# Substitutions in a minibinder against a Nitrosocosmicus DUF2299 protein

The target is a DUF2299 domain-containing protein from Nitrosocosmicus.

Target sequence: MEMTDDNKEFIFNSITQWLRDSNFIISEEKVTVVTSEFYAKAILTSDQEHILEIVSSSGIETRFMLRVRVHVSEQQLEMYESLEPKEKLTLDDKTSSVIYPQGQSFVIKDIFALLEKIASIEPKSIDAKHEFLQNVLNLFESARRLEINFKEFFSNHTRKN

Starting binder: MRRRKSALDNPAFRREVENILRKSGKFDDAEIERIMRRADEKFDGPDATEDKVLAFAFRTVFP

The two are predicted to dock like this:
Amino acid sequence: MEMTDDNKEFIFNSITQWLRDSNFIISEEKVTVVTSEFYAKAILTSDQEHILEIVSSSGIETRFMLRVRVHVSEQQLEMYESLEPKEKLTLDDKTSSVIYPQGQSFVIKDIFALLEKIASIEPKSIDAKHEFLQNVLNLFESARRLEINFKEFFSNHTRKN
Amino acid sequence: MRRRKSALDNPAFRREVENILRKSGKFDDAEIERIMRRADEKFDGPDATEDKVLAFAFRTVFP
């Protein structure tokens, strides 16, 4: 039996239904078709502070990237890029304590901190809905913690200068 | 002699990453080759798990 793009579309439809059933608001779905490939992303949650993106590609069976973008101000970005190695390690340690236990990753790109989690989503599994929603809630909590950490870190750093 | 053991050392997984880039329609073969060279430099060792490389690939396609 051959795995197809229909299976990936079924998974996206399941995710969409799970989010709606759990009172998350879906503000946008983007579908890109490239040579019969199918991608979908961008979901706005009910808390309205952060946007969850759900991304995948054909050929990666059940794996999806869940991503929350946390805005970093231009001043914070400039301060981050000017940090001494020791100061970056301090910020990295604090960030790691929030994200690594949840299997998440973190990278700064342009004006965003990207919180990312690769998850396997198999809708026919009895645990799939719960595990997916737990990953979503964990990402939103990590995003909130990251914002607080950045705000506190850079406020203290600015006051010392 | 000790080889580094990245997820990219698995040829099947490497092919999957290249296919993500190719199927996106955003990159020609020369660009994919450059991106994979950058990935080899970045993900060089046992800490380079499949999940980290997949996140990189998806981030490259959907920045």

All structures and binding effects here are predicted by computation, not measured in a laboratory.

## Design 1: L54D + F58T

Q: In the binder's third helix, L54 rests against target R63 and I118, and F58 against V55, S56, M65 and I118. What does L54D + F58T do?

A: Predicted binding is much weaker, with no reliable bound arrangement. Small polar side chains probably cannot cover this largely hydrophobic patch. The starting binder remains the parent.

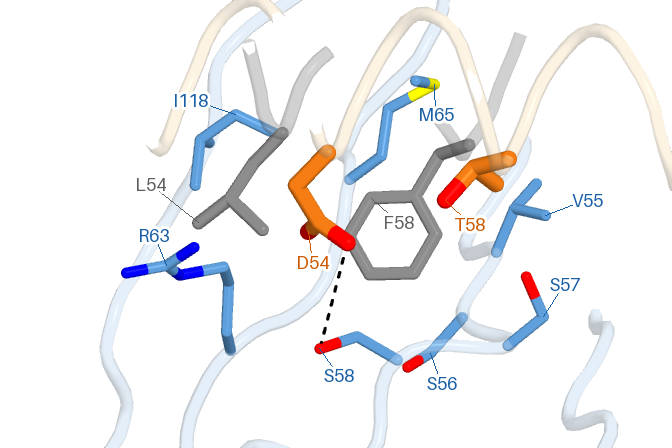
L54D + F58T near target V55, R63, M65 and I118, with old side chains gray, new ones orange and target residues blue. Throughout, dashed lines are the polar contacts of just the one model drawn; the text follows the consensus of the predictions, so the two can differ.

## Design 2: I20Q + R59W

Q: Binder I20, in the first helix, touches target I60. In the third, R59 lies against target V107, K109 and L114 and forms a salt bridge with E116. How does I20Q + R59W fare?

A: It gives much weaker predicted binding and an uncertain placement. Glutamine is less hydrophobic and tryptophan cannot form the salt bridge; either could be responsible.

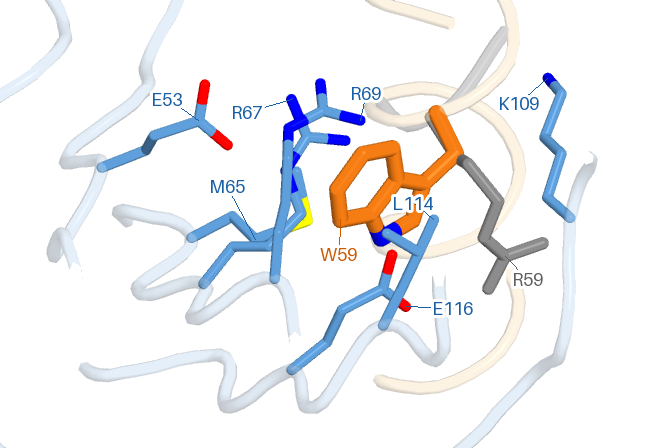
R59W, overlaid on the parent's pose, near target K109, L114 and E116.

## Design 3: I20Y + F62Y

Q: Binder I20 meets target I60, while F62, in the terminal loop, touches target V55 and hydrogen-bonds to R67 through its backbone. What follows from I20Y + F62Y?

A: Predicted binding becomes much weaker, and no convincing complex emerges. Tyrosine may be too bulky at 20, or its hydroxyl awkward to bury at 62.

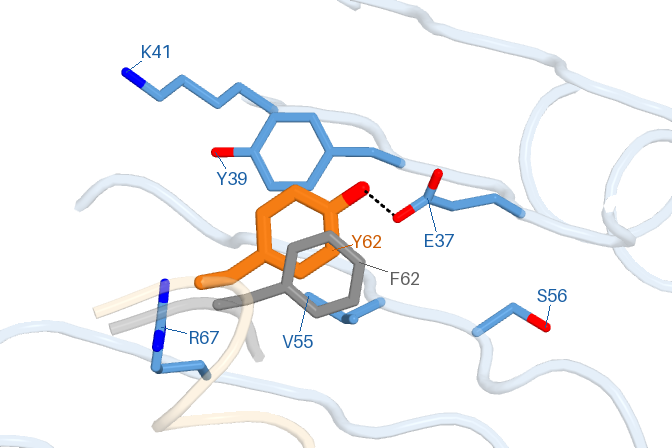
F62Y near target E37, Y39, V55 and R67.

## Design 4: F62W + P63D

Q: Binder F62 touches target V55, and the backbones of F62 and P63 hydrogen-bond to target R67 and R69, respectively. What happens with F62W + P63D?

A: The result is much weaker predicted binding. W62 still touches target V55, and D63 pairs with target R67 and touches K109, but both backbone bonds vanish. Binder E16 also leaves target I60, and binder K23 trades E37 for S58. The new contacts apparently fail to offset these losses.

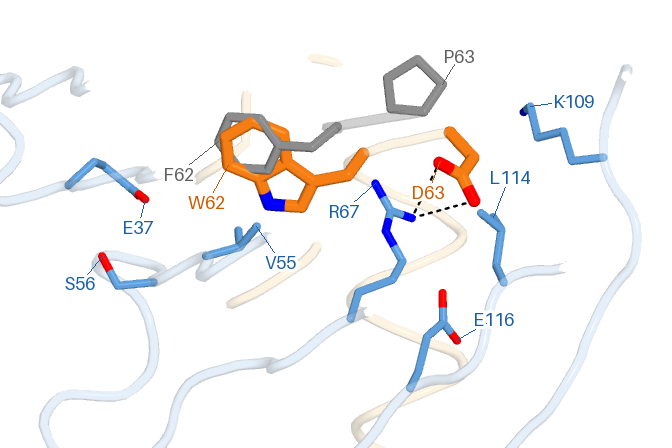
F62W + P63D near target V55, R67 and K109.

## Design 5: K23L + D51F

Q: Binder K23, in the first helix, forms a salt bridge with target E37, and D51, in the third, touches target I118. How does the more hydrophobic K23L + D51F compare?

A: Predicted binding is much weaker, and the binder has no dependable position. Phenylalanine may crowd target I118, although the lost charges could also matter.

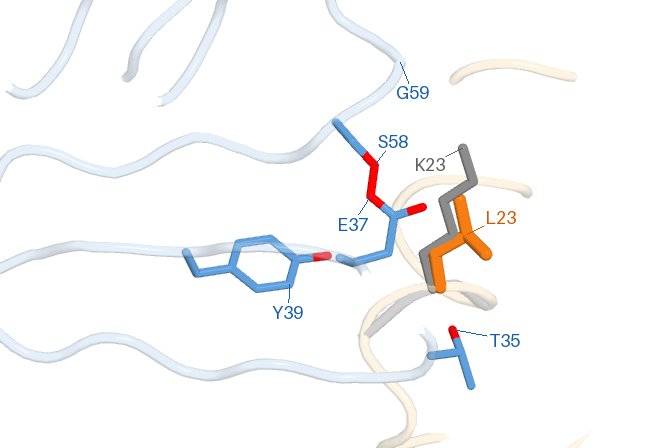
K23L, overlaid on the parent's pose, near target T35, E37 and Y39.

## Design 6: K23D + A55I

Q: Binder K23 pairs with target E37, and A55, in the third helix, touches only target I118. What is the effect of K23D + A55I?

A: Predicted binding is stronger, and this design becomes the parent. I55 reaches target M65 and E116 as well as I118, plausibly filling space that alanine leaves empty. D23 touches target F38, and binder R59 loses target L114. The K23 salt bridge evidently is not essential, though neither substitution can be credited alone.

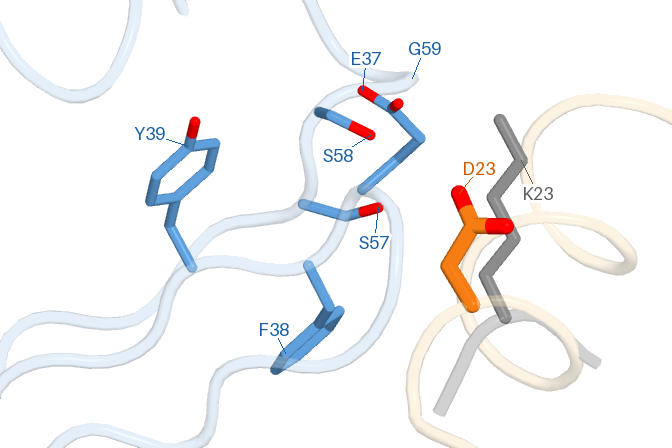
K23D near target E37, F38 and Y39.

## Design 7: D51Y + F62W

Q: Binder D51 touches target I118. F62 now sits against target V33, F38, A40 and V55, with its backbone bond to R67. What does D51Y + F62W bring?

A: Much weaker predicted binding, without a trustworthy pose. As in designs 4 and 5, larger rings at these positions may not fit.

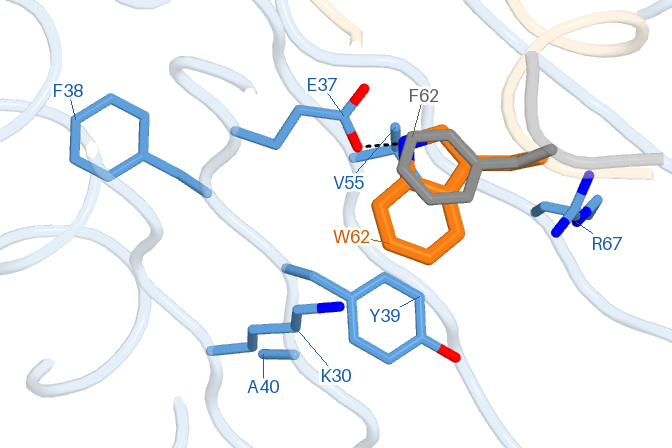
F62W near target F38, A40, V55 and R67.

## Design 8: I20M + V61I

Q: Binder I20 contacts target I60, and V61, at the end of the third helix, contacts target F38. Where does I20M + V61I lead?

A: To weaker predicted binding. M20 keeps target I60 and adds S57, but I61 makes no lasting contact. Losing target F38 may contribute, as may the cost of ordering a flexible methionine.

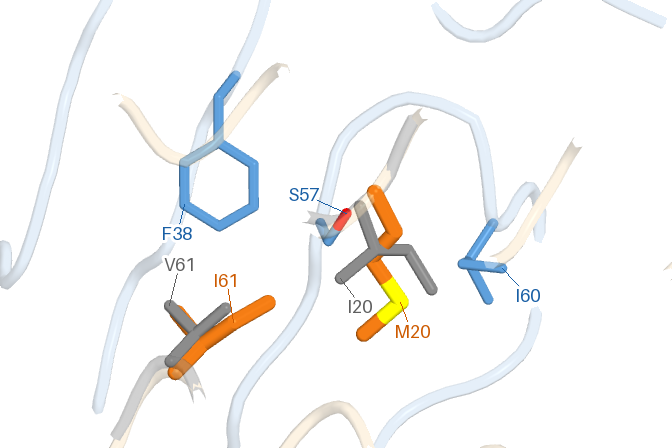
I20M + V61I near target F38, S57 and I60.

## Design 9: E16L + F58L

Q: Binder E16, in the first helix, touches target I60 and forms a salt bridge with R63. F58 lies against target V55, S56 and M65. How does E16L + F58L perform?

A: Predicted binding grows stronger, making this the new parent. L16 covers target G59 and I60, while L58 keeps the phenylalanine's partners. Binder K26 gains a salt bridge with target E37, F62 also reaches E37, and R59 regains target L114. Leucine probably suits the nonpolar I60 better than glutamate does, and the smaller residue 58 may let the helix settle; their effects cannot be separated.

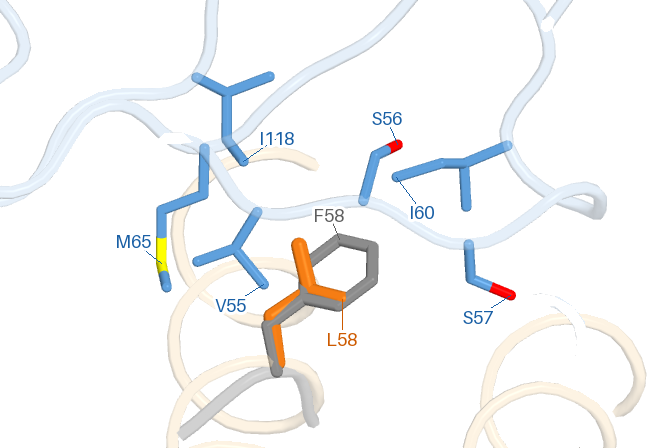
F58L near target V55, S56 and M65.

## Design 10: L54E + P63A

Q: Binder L54 lies against target R63 and I118, and the backbone of P63 bonds to target R69. What results from L54E + P63A?

A: Predicted binding is much weaker, with the pose unresolved. Glutamate could in principle pair with target R63, but as with design 1, an acid beside I118 may be costly. Removing proline may also loosen the binder's tail.

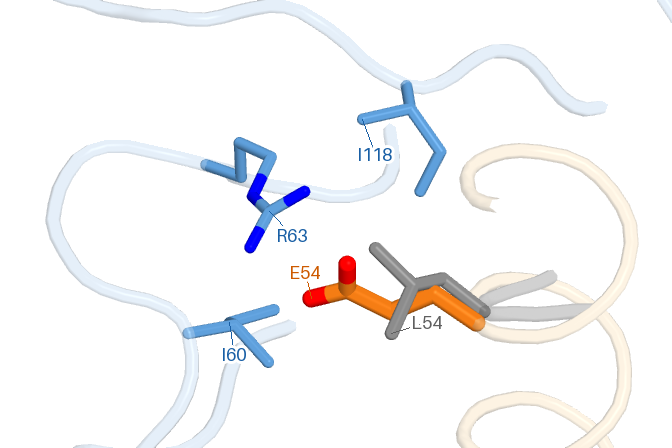
L54E, overlaid on the parent's pose, near target I60, R63 and I118.

## Design 11: R4G + R37A

Q: Binder R4, in the opening loop, and R37, in the second helix, have no persistent target contacts. What does R4G + R37A do?

A: Predicted binding is essentially unchanged, and the parent is kept. Neither new residue engages the target. The salt bridge from binder K26 to target E37 disappears, suggesting it contributes little.

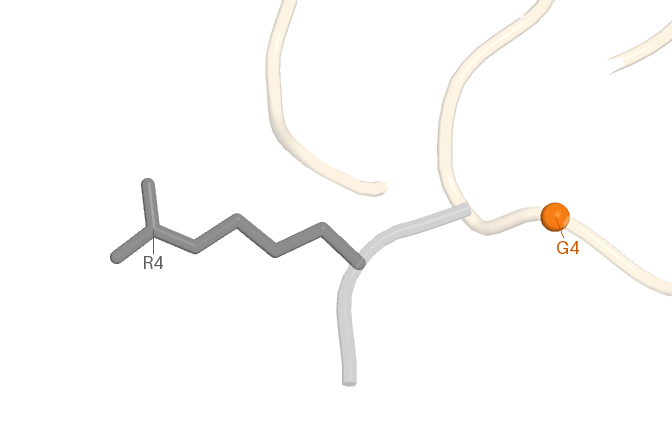
R4G, with the parent overlaid on the new pose and no target residue close enough to draw.

## Design 12: L16H + D51N

Q: Binder L16 covers target G59 and I60, and D51 touches target I118. How does L16H + D51N fare?

A: Predicted binding is much weaker, and no credible complex forms. Polar histidine may cover target I60 poorly. Asparagine is close to aspartate in size, so any harm at 51 would more likely involve charge or hydrogen bonding.

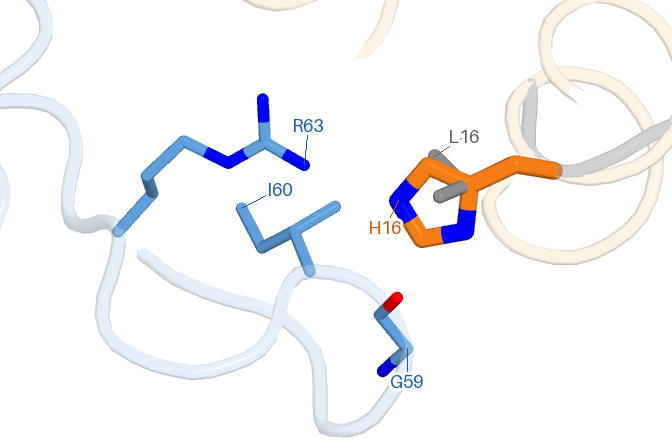
L16H, overlaid on the parent's pose, near target G59, I60 and R63.

## Design 13: R3N + G45Q

Q: The binder's loop residues R3 and G45 make no sustained contact with the target. What comes of R3N + G45Q?

A: Predicted binding stays about the same, so the parent stands. N3 and Q45 also remain off the interface, which probably explains the tolerance.

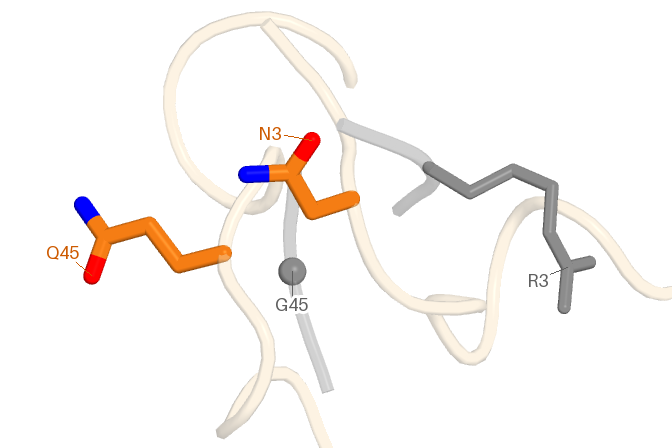
R3N + G45Q, with no target residue close enough to draw.

## Design 14: I55A + L58F

Q: Binder I55 contacts target M65, E116, K117 and I118, and L58 contacts target V55, S56 and M65. What happens when I55A + L58F restores the starting residues?

A: Predicted binding turns much weaker. A55 retains only target I118, F58 adds I118 to leucine's partners, and binder I20 loses target I60. Since design 6 accommodates F58 alongside I55, lost packing at 55 is a plausible cause, though it is not isolated.

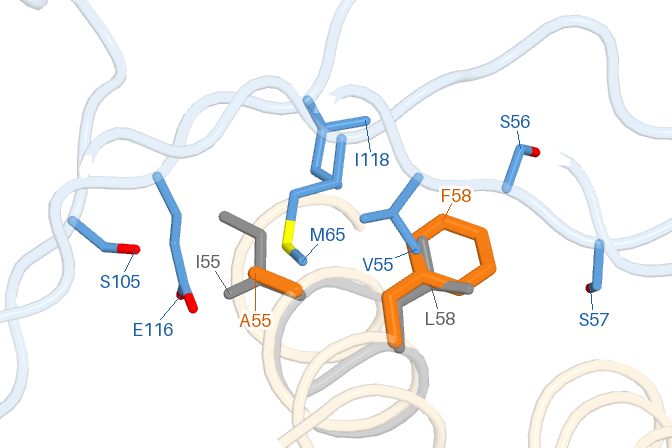
I55A + L58F near target V55, M65, E116 and I118.

## Design 15: R59T + V61I

Q: Binder R59 lies along target V107 and L114 and pairs with E116, while V61 only grazes target E37. What is the effect of R59T + V61I?

A: Binding is predicted to be much weaker. T59 keeps just a hydrogen bond to target E116, and I61 still skims E37. Binder L16, K26 and P63 lose target I60, E37 and R69, respectively. Threonine probably lacks the necessary reach and charge, although V61I also appears in the weaker design 8.

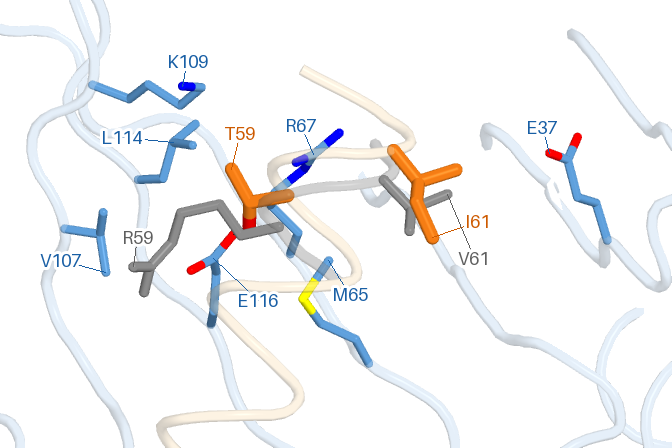
R59T + V61I near target E37, V107, L114 and E116.

## Design 16: I55S + F62R

Q: Binder I55 sits against target M65 and E116 through I118. F62 touches target E37, Y39 and V55, with its backbone bonded to R67. How does I55S + F62R compare?

A: Predicted binding is much weaker, with no well-defined placement. Both substitutions remove hydrophobic surface, and arginine may also be repelled by target R67.

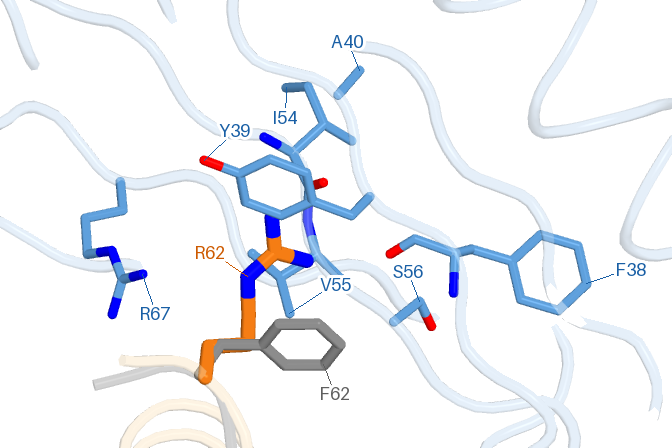
F62R, overlaid on the parent's pose, near target Y39, V55 and R67.

## What this target wants from a binder

Design 9 is the best overall. It carries E16L + K23D + A55I + F58L, with a confidently modelled interface and much stronger predicted binding than the starting binder.

Final binder: MRRRKSALDNPAFRRLVENILRDSGKFDDAEIERIMRRADEKFDGPDATEDKVLIFALRTVFP

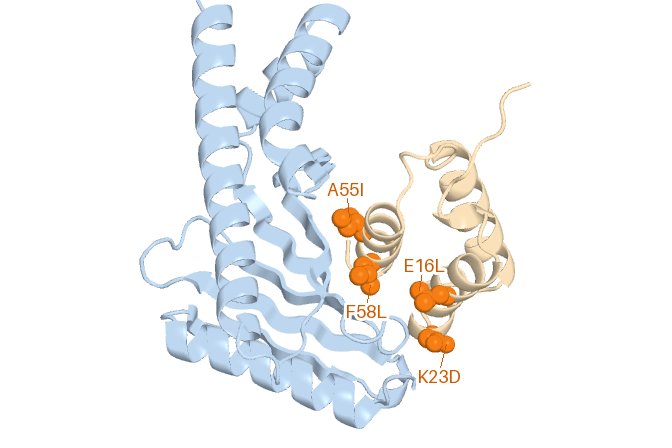
The final complex, with the target pale blue, the binder pale orange and side chains that differ from the start as orange spheres.

The predictions favor a helix that lays aliphatic side chains on the target's strands: binder L54, I55 and L58 across target V55, M65 and I118. Beside them, binder 59 appears to need arginine's length and charge to cross target V107 and L114 and pair with E116. Binder E50 pairs with target R63, though it is never varied.

In the first helix, the predictions favor nonpolar L16 and I20 against the target loop at G59 and I60. At the tail, they favor F62 against target Y39 and V55, with the backbones of F62 and P63 bonded to target R67 and R69.

Substitutions come in pairs throughout, so individual preferences remain inferences. The predictions argue against acids at binder 54, small residues at 55, threonine at 58, and replacing I20, D51, R59, V61, F62 or P63 with the alternatives tried. Binder positions 3, 4, 37 and 45 tolerate their substitutions, and salt bridges to target E37 appear optional.